Fitting a helical minibinder to a Sphingomonas ATPase

How can a small helical protein settle on a surface that mixes greasy side chains with acidic and basic ones? That is the problem at this site on a Sphingomonas ATPase, where helices, loops and strands meet. Any partner must trade the water around those groups for contacts of its own. Every structure and every effect on binding described here is computed, and none is measured.

The target sequence, which may be one domain of the protein: MKACMVAAAALLVASAPARATVLASSGNGFEVESRVDTALPPAALFRAFGDLPSWWSAEHSYSGKSANLSLDLKPGGCWCERLPSGGGVEHMRVAFVDPPSRIVLTGALGPLLAEATTGVMQVVIEPSATGSSLVINYRAAGFAKGGAARLAPAVDQVLAIQAKRLAARAEELARKR

The starting binder, 65 residues long: VTQEEKIAHFARAYERAIEAGKDDFARRGALMWMSALIEGLEEDTPPEYVETLAEMKRQYKEARQ

Computed backbone of the complex, before any changes:
């Protein structure tokens, strides 16, 4: 007699699918882009973006603790990390904010600080028929050992991961409201 | 970004972490690349990469020490 196993589909938080692409790559620069579609309105994504510690992976930080991250969403504002030593890391700096649709930042993300490579990140949130489209674009240039273009696949992967985490966090917050 | 590209980038980041030694700014940056690449592979792990992922996690733990 076969026991009928009802697979209780554990409700894995199905992270919204991300589409990640290296758009351009050359010896001294690259451009990468990730896109996530979500049922949430743009304001929900924008609000979640501002709460950086709640969605940026702690494993992808210098201190290993997301609570040490901060984001001041105004021109000149810091996307920064406190270090246990009393020092800090500037991951990115805010250059432009147009709530809820666009944020532009400059910087080296963190790991690019070990190279002479830096870039511009654009975060664009647009309404769609089913909710919103979140696009994170990063263009970088400079010197890196072995050529800056070699960094493109890794940067693309990192930003795709974080874009999915942002959308998942925003959805979690929307359920609790 | 293909799984093979992620694995190649992980290998390079591991080499950088080992070469950088302890408490080096570059070493900590390399560890962040390794962590992110592990997380990316875990999200979409084809069966042929299960052993590779396990080895990557072991190398990451080693490099953190």
């Amino acid at each position: 007699m076969k026991a009928c196993m009802v697979a209780a589909a554990a409700l894995l938080v199905a992270s919204a699918p991300a589409r990640a692409t290296v758009l351009a790559s050359s010896g001294n620069g690259f451009e990468v882009e990730s896109r996530v579609d979500t049922a949430l309105p743009p304001a929900a994504l924008f609000r979640a973006f501002g709460d950086l510690p709640s969605w940026w992976s702690a494993e992808h930080s210098y201190s290993g603790k997301s609570a040490n991250l901060s984001l001041d969403l105004k021109p000149g504002g810091c996307w920064c990390e406190r270090l246990p030593s009393g020092g800090g890391v500037e991951h990115m700096r805010v250059a432009f904010v147009d709530p809820p649709s666009r944020i532009v930042l400059t910087g080296a993300l963190g790991p690019l600080l070990a190279e002479a490579t830096t870039g511009v990140m654009q975060v664009v949130i647009e309404p769609s028929a089913t909710g919103s489209s979140l696009v994170i674009n990063y263009r970088a240039a400079g010197f890196a050992k072995g050529g800056a273009a070699r960094l493109a696949p890794a940067v693309d992967q990192v930003l795709a991961i974080q874009a999915k985490r942002l959308a998942a966090r925003a959805e979690e917050l929307a359920r609790k409201r | 970004v293909t799984q093979e590209e992620k694995i190649a980038h992980f290998a390079r980041a591991y080499e950088r972490a080992i070469e950088a030694g302890k408490d080096d700014f570059a070493r900590r940056g390399a560890l962040m690349w390794m962590s992110a690449l592990i997380e990316g592979l875990e999200e979409d792990t084809p069966p042929e990469y299960v052993e590779t992922l396990a080895e990557m996690k072991r190398q990451y733990k080693e490099a953190r020490q």

Each design makes replacements in the running best and is compared with it. The starting binder holds that place at first, although it has no reliably predicted position on the target.

Q: What happens with E5H in the binder's first helix, G40H in its second and R64N in its third?

A: Computed binding goes down. The replacements remove two opposite charges and put a ring where glycine had no side chain. Neither version docks convincingly, so contacts cannot explain the loss.

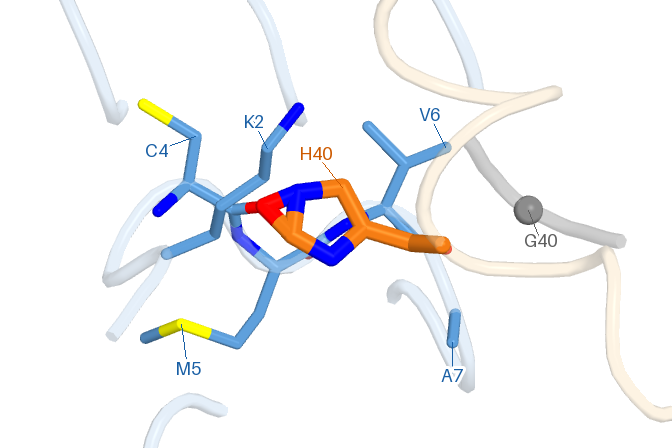
G40H near target Cys4, Met5 and Val6, with the old binder laid onto the new pose; in close-ups the old side chain is gray, the new one orange and the target's residues blue. Only one of the repeated predictions is pictured each time, with dashes for its possible hydrogen bonds; the text counts only contacts that most of the models share.

Q: How does the binder fare with R12Y in helix 1, plus M32K and E39L in helix 2?

A: The combination is predicted to weaken binding. Two charged side chains become uncharged, while a greasy methionine becomes a positive lysine. The pose stays uncertain, and no single replacement can be blamed.

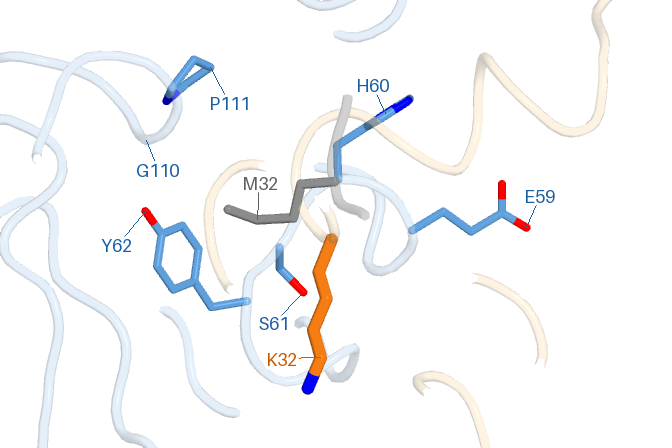
M32K with target Glu59, His60, Ser61, Tyr62 and Pro111.

Q: What does F25L, in helix 2, do by itself?

A: This design ranks worse. Leucine keeps the position hydrophobic but gives up the flat aromatic ring. The ring may be useful, though there are no trustworthy contacts to show how.

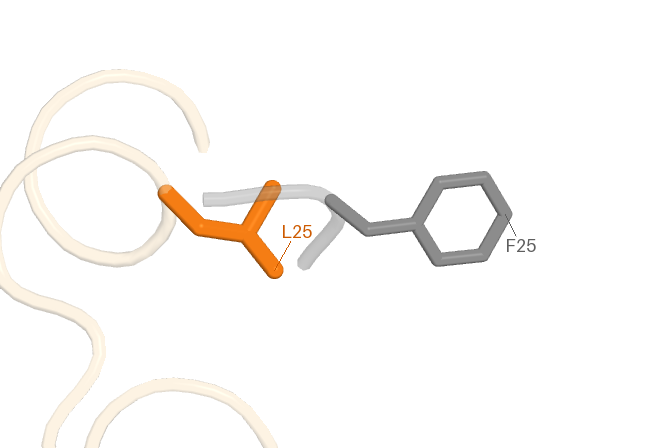
F25L, with the old binder laid onto the new pose and no target residue close enough to be drawn.

Q: What about F25H at the same position?

A: Histidine is predicted to be damaging, again without a dependable pose. It offers a ring, but a smaller and more polar one. Taken with leucine, this suggests that position 25 prefers a side chain that is both aromatic and hydrophobic.

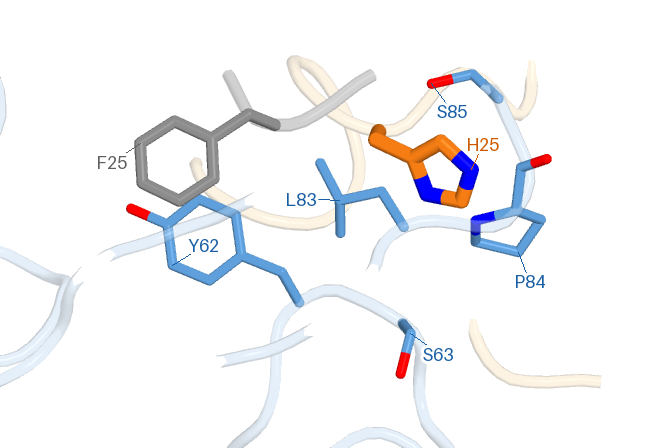
F25H near target Tyr62, Ser63 and Pro84, with the old binder laid onto the new pose.

Q: What follows from K6L and H9R in helix 1, together with W33L in helix 2?

A: Computed binding falls. A positive charge effectively moves one turn along helix 1, and a bulky tryptophan shrinks. Placement on the target remains unresolved, as does each replacement's share of the result.

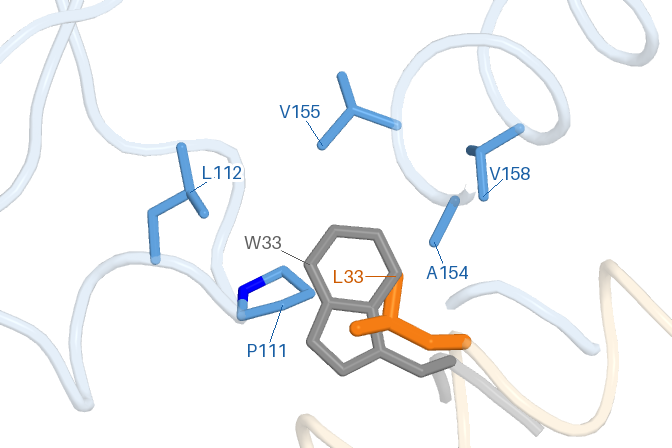
W33L with target Pro111, Leu112, Ala154, Val155 and Val158.

Q: How do F25H, A26V and L37G, all in helix 2, work together?

A: They are expected to reduce affinity. F25H already ranked worse alone, and glycine tends to loosen a helix, so either could contribute. With no settled pose, the role of A26V cannot be read.

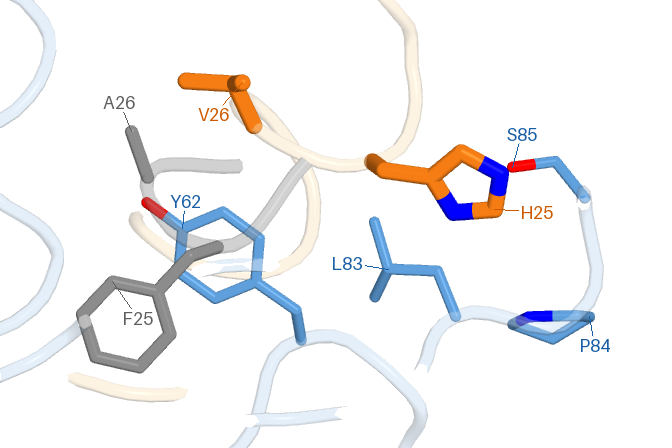
F25H and A26V near target Tyr62, Leu83 and Pro84, with the old binder laid onto the new pose.

Q: What is the effect of W33V, A36I and G40L along one face of helix 2?

A: The design ranks worse. Hydrophobic bulk leaves position 33 and appears on the next two turns. Valine and isoleucine branch close to the backbone and suit helices less well than alanine, which may matter, but no credible interface emerges to confirm a cause.

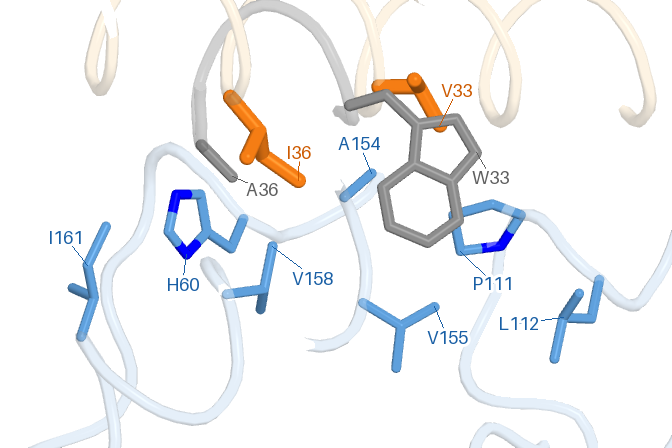
W33V and A36I with target His60, Pro111, Ala154, Val158 and Ile161.

Q: What does S35N, in helix 2, do?

A: It is predicted to be tolerated, ranking about level with the start. Ser35 had no assignable contacts, whereas the longer Asn35 rests against target His60. That contact brings no clear gain, and the replacement is not kept.

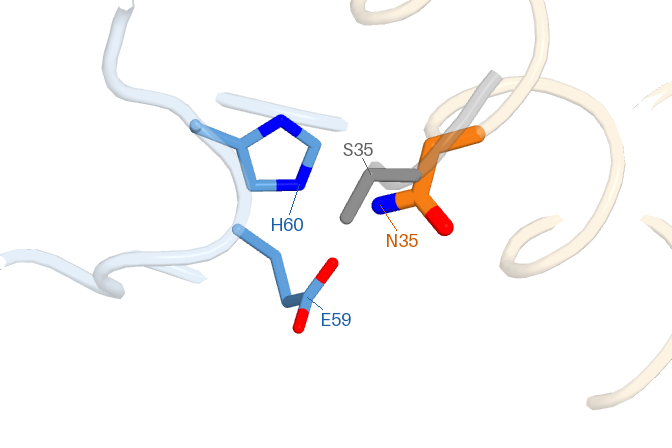
S35N with target Glu59 and His60.

Q: How does helix 1 respond to K6Y, H9V and R16Q?

A: Computed binding stays about the same. Removing the positive charges at 6 and 16 while making position 9 hydrophobic does not produce a firm pose. The starting binder remains the running best.

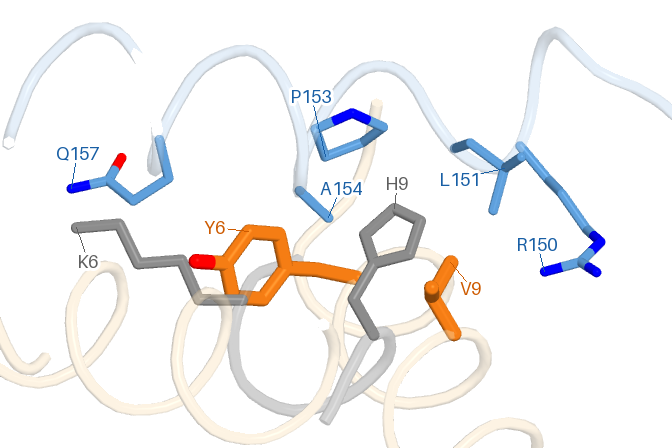
H9V and K6Y with target Arg150, Leu151, Pro153, Ala154 and Gln157.

Q: What happens with H9F alone?

A: The ranking is essentially unchanged. Exchanging a polar ring in helix 1 for a hydrophobic one leaves the docking as uncertain as before, and the replacement is dropped.

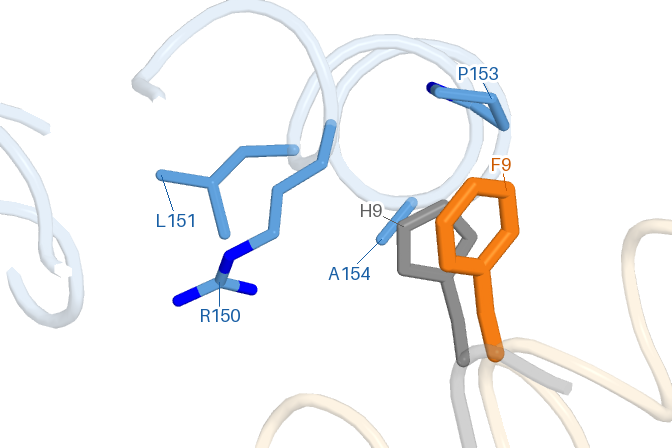
H9F with target Arg150, Leu151, Pro153 and Ala154.

Q: What does R12D, in helix 1, do?

A: Computed binding goes up sharply, and this becomes the running best. Where there was no reliable pose, Asp12 now forms a salt bridge with Arg150 on a target helix. The original arginine would have brought positive charge toward positive charge, so the reversal probably turns repulsion into attraction. Tyrosine here, in an earlier combination that ranked worse, offered no such complementary charge.

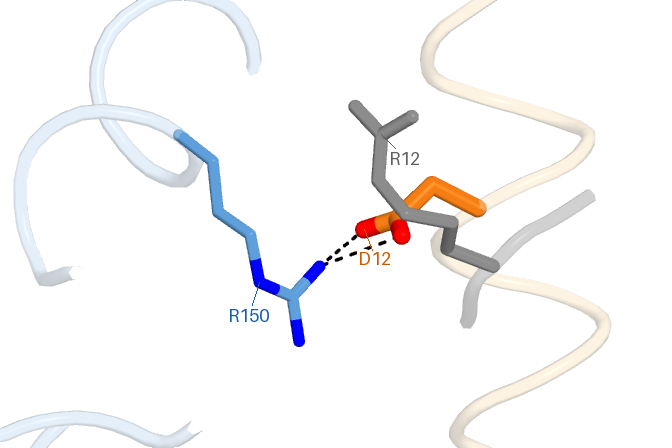
R12D with target Arg150.

Q: With Asp12 in place, what comes of K6E and D12E in helix 1, plus L37F in helix 2?

A: The set is predicted to weaken binding and is discarded. Glu12 keeps the bridge to target Arg150, and Phe37 lies against target Ala154 as leucine did. Lys6 only grazed target Gln157, and Glu6 has no lasting partner.

Elsewhere, binder Glu39 gains packing and a hydrogen bond with target His60. However, binder Val1 leaves target Asp156, binder His9 leaves target Pro153, and binder Glu19 loses its salt bridge to target Lys145. These losses suggest that helix 1 sits less well, though which replacement disturbs it is unclear.

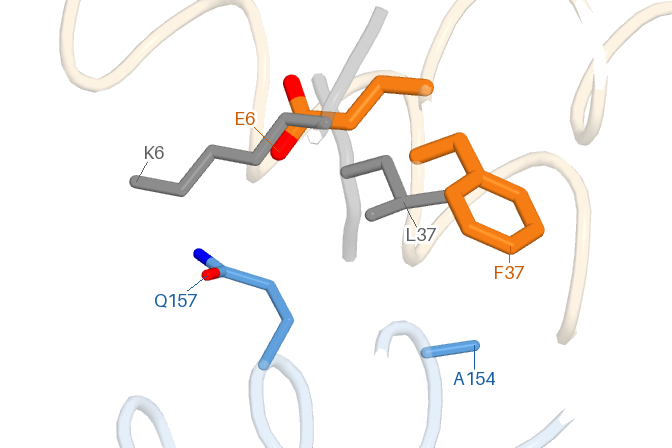
L37F and K6E with target Ala154 and Gln157.

Q: What is the result of A26T in helix 2?

A: Threonine is predicted to be advantageous and joins the running best. Ala26 only brushed target Ala114, whereas Thr26 fits against it. The slightly larger side chain seems to close a small gap. The similarly shaped valine appeared only alongside other replacements in a poorly docked binder, so it offers no fair comparison.

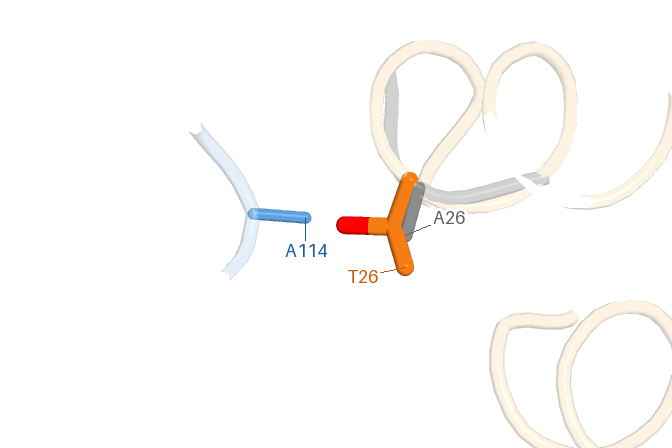
A26T with target Ala114.

Q: How does the binder fare with H9R in helix 1, plus A30Y and W33L in helix 2?

A: This design is expected to enhance affinity, and all three replacements are carried forward. Ala30 had no steady partner, but Tyr30 reaches target Ala114 with its ring and hydrogen-bonds to target Glu115. Leu33 keeps tryptophan's contacts with target Pro111 and Ala154 while giving up Leu112, Val155 and Val158. Arg9 retains the contact with target Pro153 and lies along Arg150, losing histidine's hydrogen bond to that residue's backbone and bringing like charges close.

Binder Val1 and Glu5 gain contacts with target Val22 and Pro153, respectively. Binder Thr26 slips off Ala114, and binder Arg16 loses a salt bridge to Glu115 and approaches the target's positive Lys145. Tyr30 is a plausible source of the gain, but it is never tested alone. H9R and W33L also appeared in a design that ranked worse, so their value may depend on their surroundings.

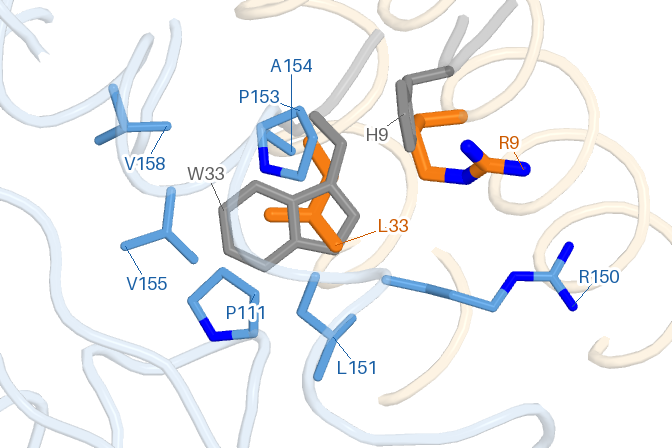
W33L and H9R with target Pro111, Arg150, Pro153, Ala154 and Val158.

Q: What follows from R9I in helix 1, with L37K and E43Q in helix 2?

A: Computed binding drops steeply, the pose becomes unreliable, and the running best stands. Beforehand, Arg9 lay against target Arg150 and Pro153, Leu37 covered target Pro153 and Ala154, and Glu43 made a hydrogen bond to target Gln157 and a salt bridge to target Lys164. Lysine at 37 would put a charge on a nonpolar patch, and glutamine at 43 cannot form a salt bridge. Either could hurt, as could the shorter side chain at 9, but their effects cannot be separated.

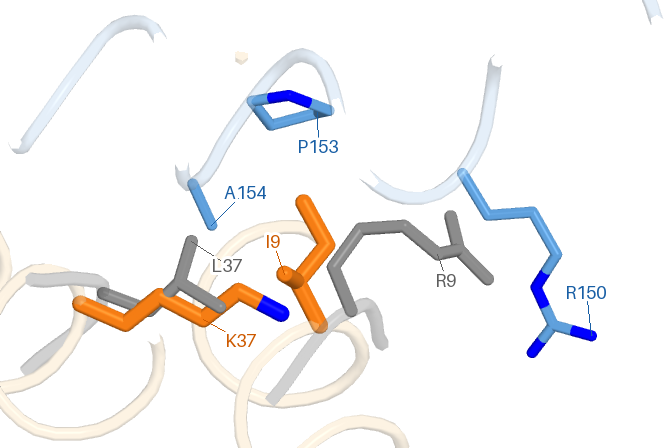
L37K and R9I with target Arg150, Pro153 and Ala154.

Q: What does A13L, in helix 1, do?

A: It is predicted to strengthen binding and is kept. Ala13 made no consistent contact, and Leu13 lightly touches target Leu151 and Ala154. Helix 2 also gains: Thr26 returns to target Ala114, Tyr30 settles against target Glu115, and Ser35 hydrogen-bonds to target Glu59. Since leucine's own contact is so light, it may help mainly by adjusting how the two helices sit.

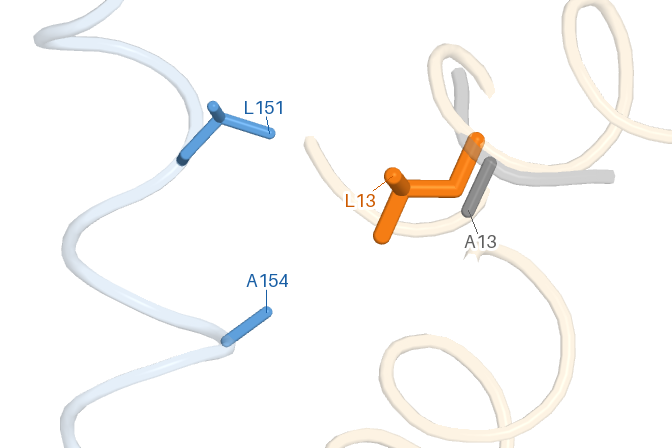
A13L with target Leu151 and Ala154.

Q: What is the effect of E19R in helix 1, with L37F and E43D in helix 2?

A: Computed binding hardly moves, and the replacements are not adopted. Arg19 loses glutamate's salt bridge to target Lys145, and the shorter Asp43 only just reaches target Lys164, to which Glu43 was bridged. Phe37 extends leucine's contact with target Ala154 to Pro153 and Gln157.

Binder Arg16 regains its bridge to target Glu115 but nears the like-charged Arg150. The Glu5 contact with Pro153, the Tyr30 packing against Glu115 and the Ser35 bond to Glu59 all disappear. Gains and losses may roughly cancel.

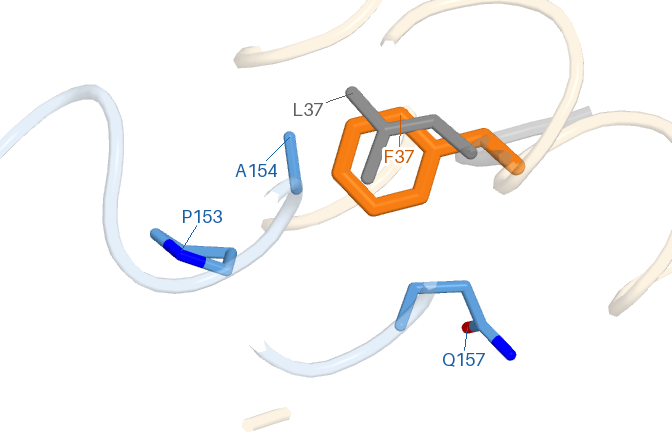
L37F with target Pro153, Ala154 and Gln157.

The overall best design carries H9R, R12D, A13L, A26T, A30Y and W33L. It ranks far better than the start and has a confidently predicted interface.

Its sequence: VTQEEKIARFADLYERAIEAGKDDFTRRGYLMLMSALIEGLEEDTPPEYVETLAEMKRQYKEARQ

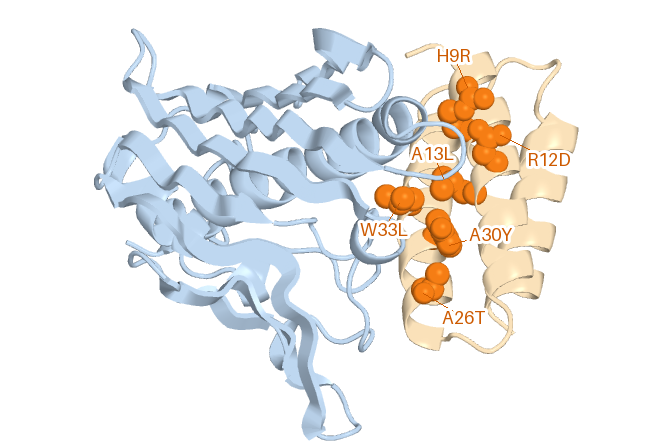
The whole final complex, with the target pale blue, the binder pale orange and side chains that differ from the start as orange spheres.

What does this target want from a binder? The predictions favor acidic side chains facing its positive residues. The clearest case is Asp12 opposite target Arg150, supported in the final model by Glu19 opposite Lys145 and Glu43 opposite Lys164. Binder Arg9 lies along target Arg150 and Pro153 despite its charge, and binder Arg16 hydrogen-bonds to the backbone of target Lys145.

Along helix 2, the predictions favor a largely hydrophobic face. Phe25 meets target Tyr62, Val89 and Leu113, while Met32 lies across the target's His60 to Tyr62 loop and Pro111. Leu33, Ala36 and Leu37 together cover target Pro111, Ala154, Gln157 and Val158. Modest extra bulk is favored at 13 and 26, and Tyr30 suits the mixed chemistry of target Ala114 and Glu115. At the edge, binder Ser35 and Tyr60 hydrogen-bond to target Glu59, and binder Arg28 bonds to the backbone of target Tyr62.

The predictions argue against arginine at 12 and against leucine or histidine at 25. With less certainty, because these came in combinations, they also discourage lysine at 32 or 37, glycine at 37 and removing the negative charge at 43.